# Mutating a minibinder against 5-hydroxyisourate hydrolase

Target, 5-hydroxyisourate hydrolase: MTQAATPPANPKTGKPARTHARTRAGTRASVTTHVLDTARGVPAEGLVIEVFRLGTDGTRQPLTHLVTNADGRTDAPVVPPEQMAAGSYELVFHAGAYLAAAGLIGEDGVPFLDAVPIRFGISDPARHHHVPLLLSPFGYSTYRGS

Starting binder, 83 residues: GRLRIRLRYNGYIFVFTFDSDDRDVLNRLLSIVENFVETGMPFQQLAQEVLALVQANPGLQFDLDWEKADDEDPSVYDEYEFQ

Predicted structure:
């Protein structure tokens, strides 16, 4: 039976842990994402994400593209507060290029997962939406994040 | 209830947060992570087992975040909190 590990009694270091990388006070709602390379257990750095808004006719209208940073996040929200609106959106994660650069593609050079589209809806644009990607070479998952 | 697990792996602290009224599901999730720590299974297997249980339980809210581990703290801890 593991002793219930209370929060560690680690001596406080001279550098604060980023335990209070605070959510921005007064942050307006946006859409955010982050990407984890589950095969290697590291954030997926350098992964390109295209962002679209869908028209009522289903056409994709490009909003922007972003690249994940060293923490697997984008430096700006994928949908910033000033662009939040009810409607349908799509993130296209360019997983194949990432996996190839990470050395996770076989010798044939043809990635199984290439572009991973995730289409989602916003019904209340005043609420924050987090749409993450957990990526492996032969599978992926997303979930409604907090 | 809420289960929050801080797991040090690969130079990162991964923070798993689960919210559920189903205590048995929370205990199963804790057991999955404890088994990862005890056996050293691949991280991909940990992720697969967690996600399978999340997908099987629609009332369960799941979040995963991470930050770089503090190199000034030489201790390696796995933290578990029920709230």
């Amino acid at each position: 039976m593991t002793q219930a590990a209370t929060p560690p009694a680690n001596p406080k270091t001279g550098k604060p842990a980023r335990t209070h990388a605070r959510t921005r006070a007064g942050t307006r709602a946006s859409v955010t994402t982050h990407v984890l390379d589950t095969a290697r257990g590291v954030p997926a750095e350098g992964l390109v994400i295209e962002v679209f808004r869908l028209g009522t006719d289903g056409t994709r209208q490009p909003l922007t593209h972003l690249v994940t940073n060293a923490d697997g996040r984008t430096d700006a929200p994928v949908v910033p507060p000033e662009q939040m609106a009810a409607g349908s959106y799509e993130l296209v994660f360019h997983a194949g290029a990432y996996l190839a650069a990470a050395g996770l593609i076989g010798e044939d050079g043809v990635p199984f997962l290439d572009a991973v589209p995730i289409r989602f809806g916003i019904s209340d644009p005043a609420r924050h939406h987090h749409v993450p990607l957990l990526l492996s070479p032969f599978g992926y998952s997303t979930y409604r994040g907090s | 209830g809420r289960l929050r697990i801080r797991l040090r792996y690969n130079g990162y602290i991964f923070v798993f947060t689960f919210d559920s009224d189903d205590r048995d599901v929370l205990n199963r999730l804790l057991s999955i992570v404890e088994n990862f720590v005890e056996t050293g299974m691949p991280f991909q297997q940990l992720a697969q087992e967690v996600l399978a249980l999340v997908q099987a339980n629609p009332g369960l809210q799941f979040d995963l975040d991470w930050e770089k581990a503090d190199d000034e703290d030489p201790s390696v801890y796995d933290e578990y909190e029920f709230q």

The target site combines nonpolar residues, including Leu36, Pro43, Leu134 and Tyr143, with polar His34, Thr38 and Arg73. The binder meets it mainly through its second helix and first three strands. All structures and outcomes are computed rather than measured, each effect coming from a comparison of predicted interfaces. Every round mutates the best design so far, the incumbent.

## Round 1: Asp78Ile + Glu81Lys + Phe82Leu

None of these fourth-strand binder residues steadily touches the target. The variant outperforms in silico and becomes the incumbent. Lys81 meets target Met1, while at target Gly41 the shifted binder trades Tyr9 packing for an Asn10 hydrogen bond. No mutation can be credited individually.

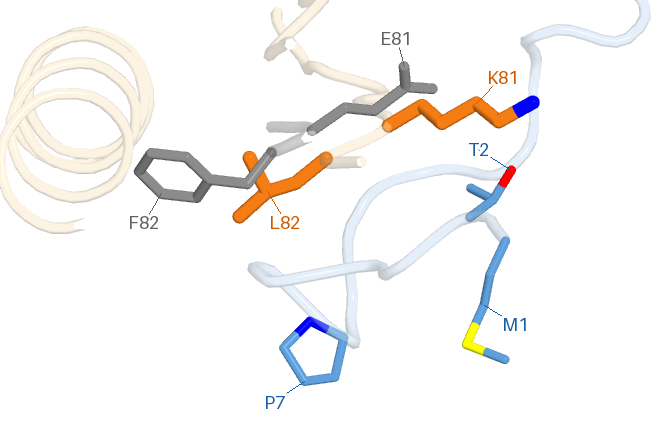
Glu81Lys and Phe82Leu, old side chains gray and new orange, with target Met1, Thr2 and Pro7 in blue. Throughout, dashed lines are the polar contacts of just the one model drawn; the description keeps to bonds found in a majority of the models.

## Round 2: Asp70Glu + Lys81Glu

Binder Asp70, in a loop, has no steady partner, and Lys81 touches target Met1. The prediction is essentially unchanged, so the incumbent stays. The Met1 contact disappears, suggesting it matters little.

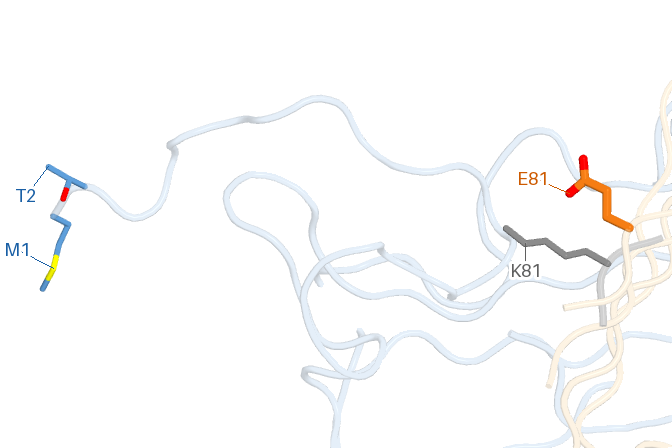
Lys81Glu with target Met1 and Thr2.

## Round 3: Leu30Val + Leu64Lys

Binder Leu30, in the first helix, lacks steady target contacts. Third-strand Leu64 rests against target Leu134, and its backbone hydrogen-bonds to His34 and Tyr143. A large predicted loss follows. The binder cannot be placed reliably; burying a charge is a plausible cause, though Val30 may contribute.

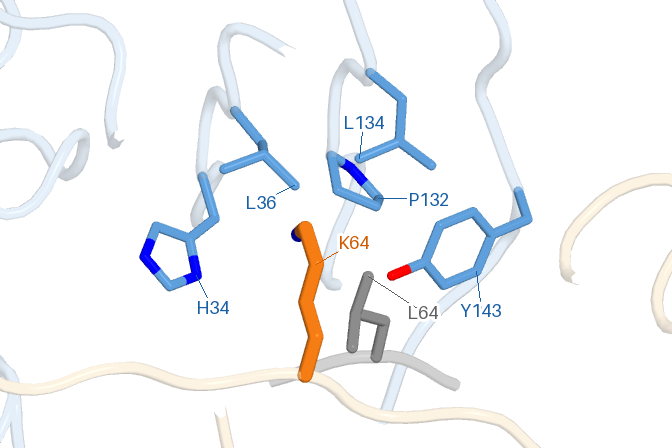
Leu64Lys with target His34, Leu36, Leu134 and Tyr143.

## Round 4: Asn10Tyr + Ala47Ser

Binder loop residue Asn10 hydrogen-bonds to the target backbone at Arg40 and Gly41, while second-helix Ala47 touches target Thr38. The modelled interface deteriorates sharply. Ser47 still meets Thr38, but Tyr10 finds no steady partner. Lost hydrogen bonds, added polarity at position 47, or both could be responsible.

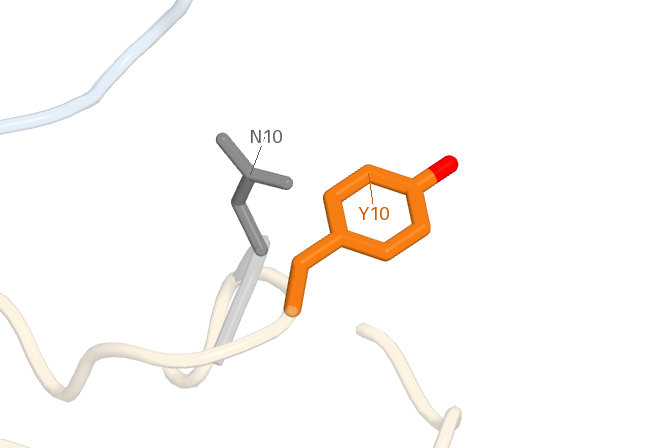
Asn10Tyr, with the old binder overlaid on the new pose and no target residue close enough to draw.

## Round 5: Asp70Ile + Tyr77Gly

Neither binder Asp70 nor fourth-strand Tyr77 steadily engages the target. The result is a computed tie, and the incumbent remains. The replacements also lack partners, which probably explains the tolerance.

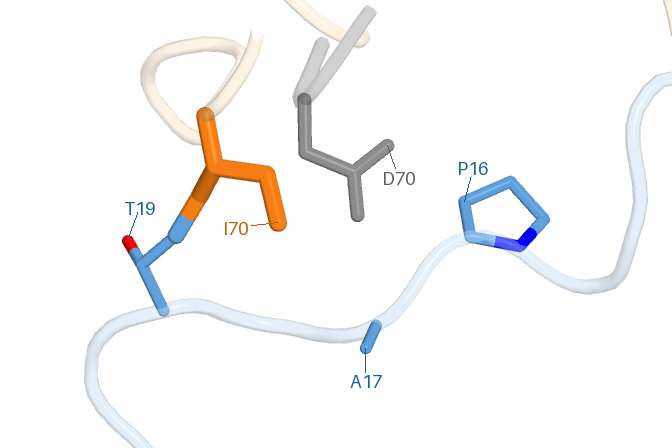
Asp70Ile with target Pro16, Ala17 and Thr19.

## Round 6: Lys81Glu

Binder Lys81, which touches target Met1, now changes alone. Predicted binding holds level, and the incumbent keeps lysine. Glu81 loses Met1, so that contact is unlikely to explain round 1.

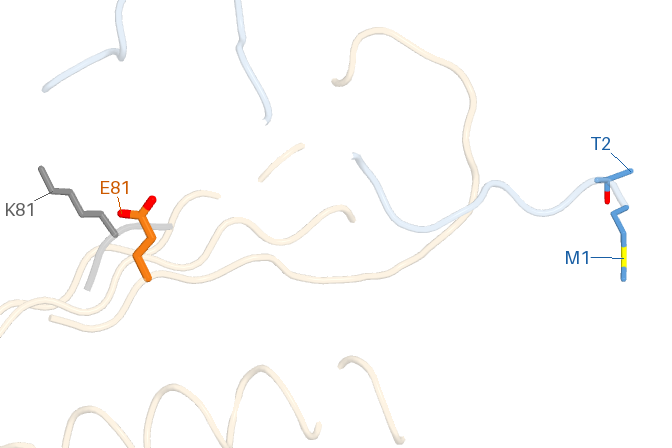
Lys81Glu beside target Met1 and Thr2.

## Round 7: Gln55Lys + Asp65Trp

On the binder, second-helix Gln55 grazes target Ser141, and third-strand Asp65 forms salt bridges with target Arg22 and Arg73. The pair underperforms in silico. Lys55 has no steady partner, and Trp65 lies against target His34 and Arg73. Aromatic packing may not repay the lost charge pairing, although neither mutation is isolated.

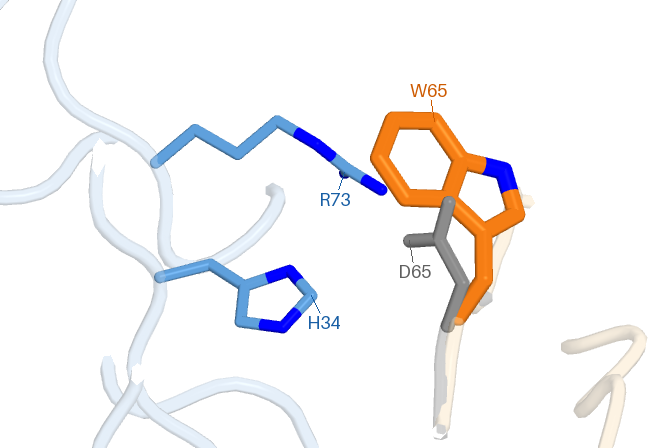
Asp65Trp with target His34 and Arg73, the old binder overlaid on the new pose.

## Round 8: Ala47Ile + Asp70Glu

Binder Ala47 offers target Thr38 just a methyl group, and Asp70 has no steady contact. This variant is predicted to bind better, and both mutations carry forward. Ile47 still touches Thr38, perhaps filling the space more fully. It is the likelier contributor, since Glu70 has no partner and was part of the neutral round 2.

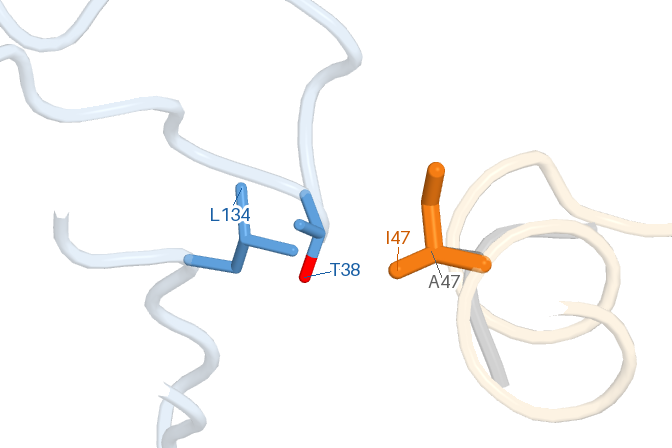
Ala47Ile with target Thr38 and Leu134.

## Round 9: Trp66Leu

Trp66, on the binder's third strand, spans target His34, Val35, Leu36 and Pro43 and hydrogen-bonds to the Asp71 backbone. The mutant is expected to be a weaker binder. Leu66 retains only His34 and Pro43, and binder Gln44 loses its backbone bond to target Thr38. Leucine apparently cannot replace the broad indole ring and its hydrogen-bond donor.

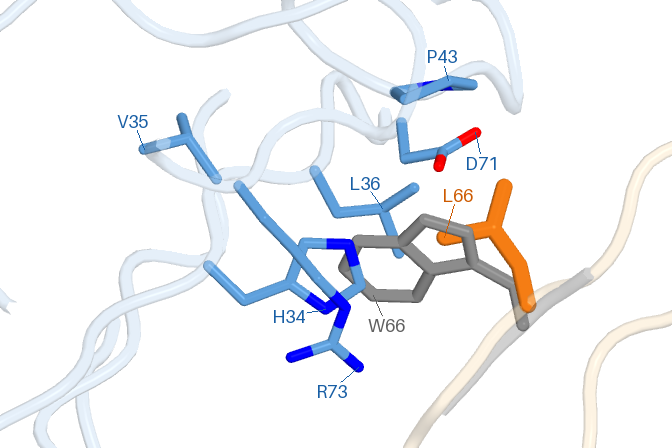
Trp66Leu with target His34, Val35, Leu36, Pro43 and Asp71.

## Round 10: Asp63Asn

Binder Asp63, also on the third strand, brushes target Tyr143, Gly145 and Ser146. The prediction hardly moves, leaving the incumbent in place. Asn63 packs against and hydrogen-bonds to Ser146, but such bonds at the target's terminus may merely replace bonds to water.

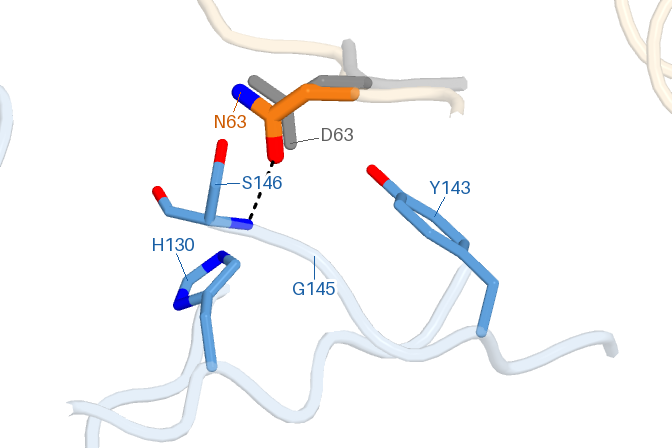
Asp63Asn with target Tyr143, Gly145 and Ser146.

## Round 11: Leu64Pro

The backbone of binder Leu64 bonds to target His34 and Tyr143. Proline brings a large predicted loss. It keeps the His34 bond and touches target Leu134, but the Tyr143 bond vanishes. The likely reason is that proline lacks an amide hydrogen and distorts strands.

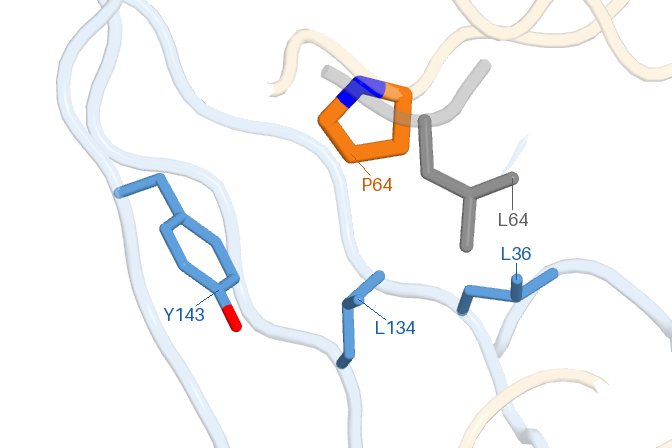
Leu64Pro with target Leu36, Leu134 and Tyr143.

## Round 12: Leu51Met

Leu51, in the binder's second helix, leans on target Leu134. The modelled interface improves, giving a new incumbent. Met51 reaches both target Leu134 and Ser141, and binder Ile47 now meets Leu134 too. The longer, more flexible side chain probably lets the helix settle more snugly.

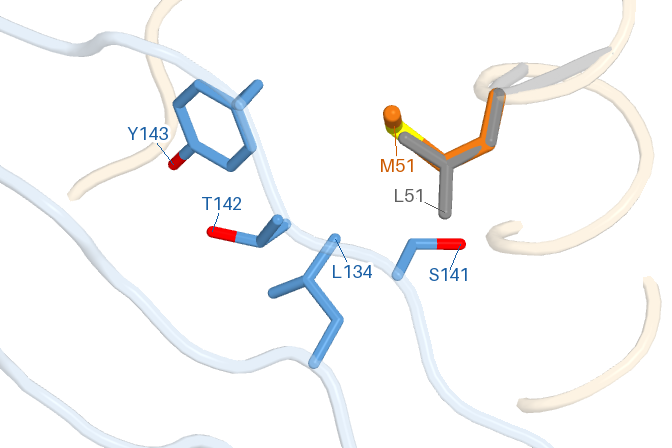
Leu51Met with target Leu134 and Ser141, the old binder overlaid on the new pose.

## Round 13: Phe14Leu + Leu64Lys

The binder's second-strand Phe14 covers target Leu36, while Leu64 makes its backbone bonds to target His34 and Tyr143. The variant is predicted to bind far worse. Leu14 loses contact, and Lys64 gives up those bonds and lies against target Leu36 and Leu134. Charge on a nonpolar patch would fit round 3 as well, though losing the aromatic ring may add to the cost.

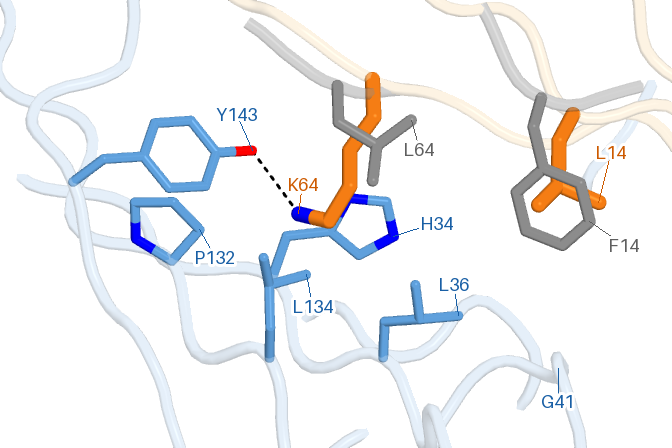
Leu64Lys and Phe14Leu with target His34, Leu36, Leu134 and Tyr143.

## Round 14: Gln44Leu + Leu64Ala

Binder Gln44, in the second helix, touches target Thr38 and Ser136 and bonds backbone to backbone with Thr38. Leu64 bonds to target His34 and Tyr143. The outcome is a predicted loss. Leu44 preserves its position's contacts, whereas Ala64 loses the His34 bond. This hints, without proof, that leucine's bulk helps position the strand.

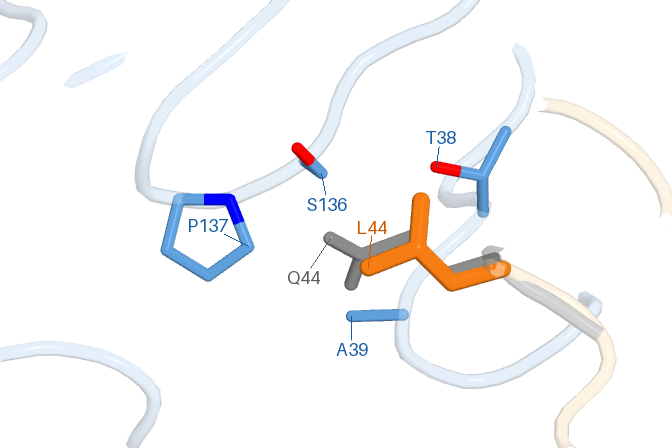
Gln44Leu with target Thr38, Ala39, Ser136 and Pro137.

## Round 15: Gln61Leu

Binder Gln61 sits on the third strand without a steady partner. Modelled binding is about the same, and the incumbent stands. Leu61 also goes unpaired, so its nonpolar surface seems to add nothing.

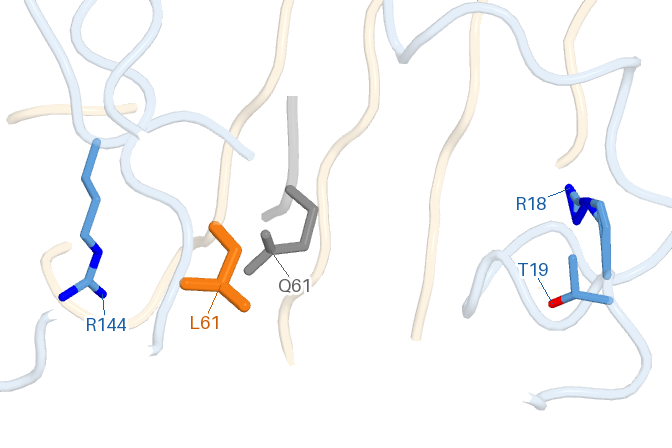
Gln61Leu with target Arg18, Thr19 and Arg144.

## Round 16: Tyr12Ser + Ser20Asn + Asp63Glu

In the incumbent, second-strand Tyr12 covers target Val42 and Pro43, loop residue Ser20 has no steady contact, and Asp63 bonds to the target backbone at Ser146. The combination underperforms in silico. Ser12 only skims Pro43, and binder Asn10 and Leu64 lose their respective bonds to target Gly41 and His34. These losses plausibly outweigh the added contacts of Glu63 with target Gly145 and Ser146.

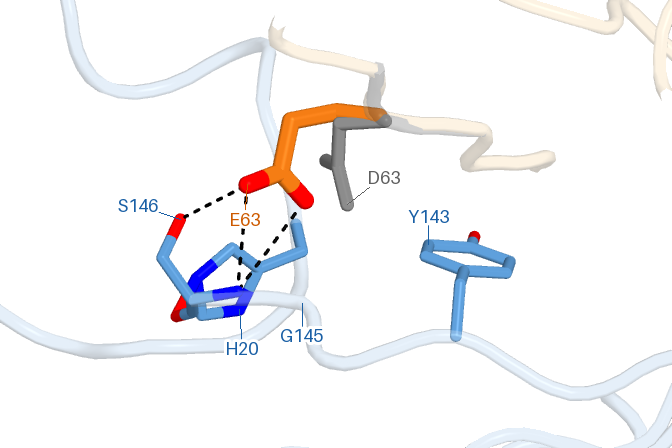
Asp63Glu with target Gly145 and Ser146, the old binder overlaid on the new pose.

## Round 17: Gly59Asp + Gln61Glu

Neither binder loop residue Gly59 nor Gln61 steadily touches the target. Predicted binding stays level, so neither mutation is kept. Glu61 forms a salt bridge with target Arg18, perhaps too exposed to water to help.

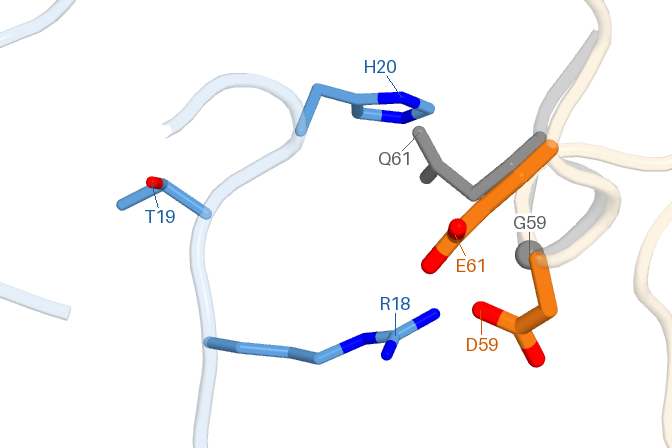
Gln61Glu and Gly59Asp with target Arg18, Thr19 and His20.

## The final design and what the target wants

The best design comes from round 12 and carries Ala47Ile + Leu51Met + Asp70Glu + Asp78Ile + Glu81Lys + Phe82Leu. It is predicted to bind far better than the start, with a confidently modelled interface.

Final binder: GRLRIRLRYNGYIFVFTFDSDDRDVLNRLLSIVENFVETGMPFQQLIQEVMALVQANPGLQFDLDWEKAEDEDPSVYIEYKLQ

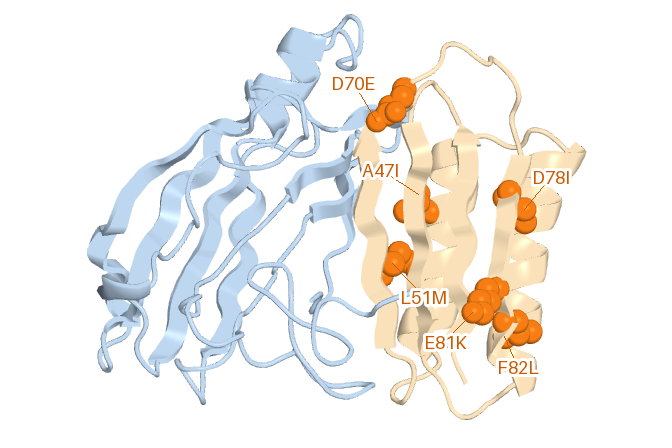
The final complex, target pale blue and binder pale orange, with side chains that differ from the start as orange spheres.

The predictions favor sizeable nonpolar side chains on the binder's second helix: methionine at 51 and probably isoleucine at 47, together covering target Thr38, Leu134 and Ser141. On the third strand they favor tryptophan at 66 and leucine at 64, its backbone bonded to target His34 and Tyr143.

Combined mutations give more tentative support for keeping binder Asn10 against the target backbone, aromatic rings at 12 and 14 over target Pro43 and Leu36, and an acid at 65 opposite target Arg73. Binder Phe43 and Phe62 also pack into the site but are never varied.

The predictions disfavor proline at 64, probably lysine or alanine there too, and shrinking Trp66 to leucine. Extra polar contacts with target Arg18 or Ser146 bring no evident predicted gain.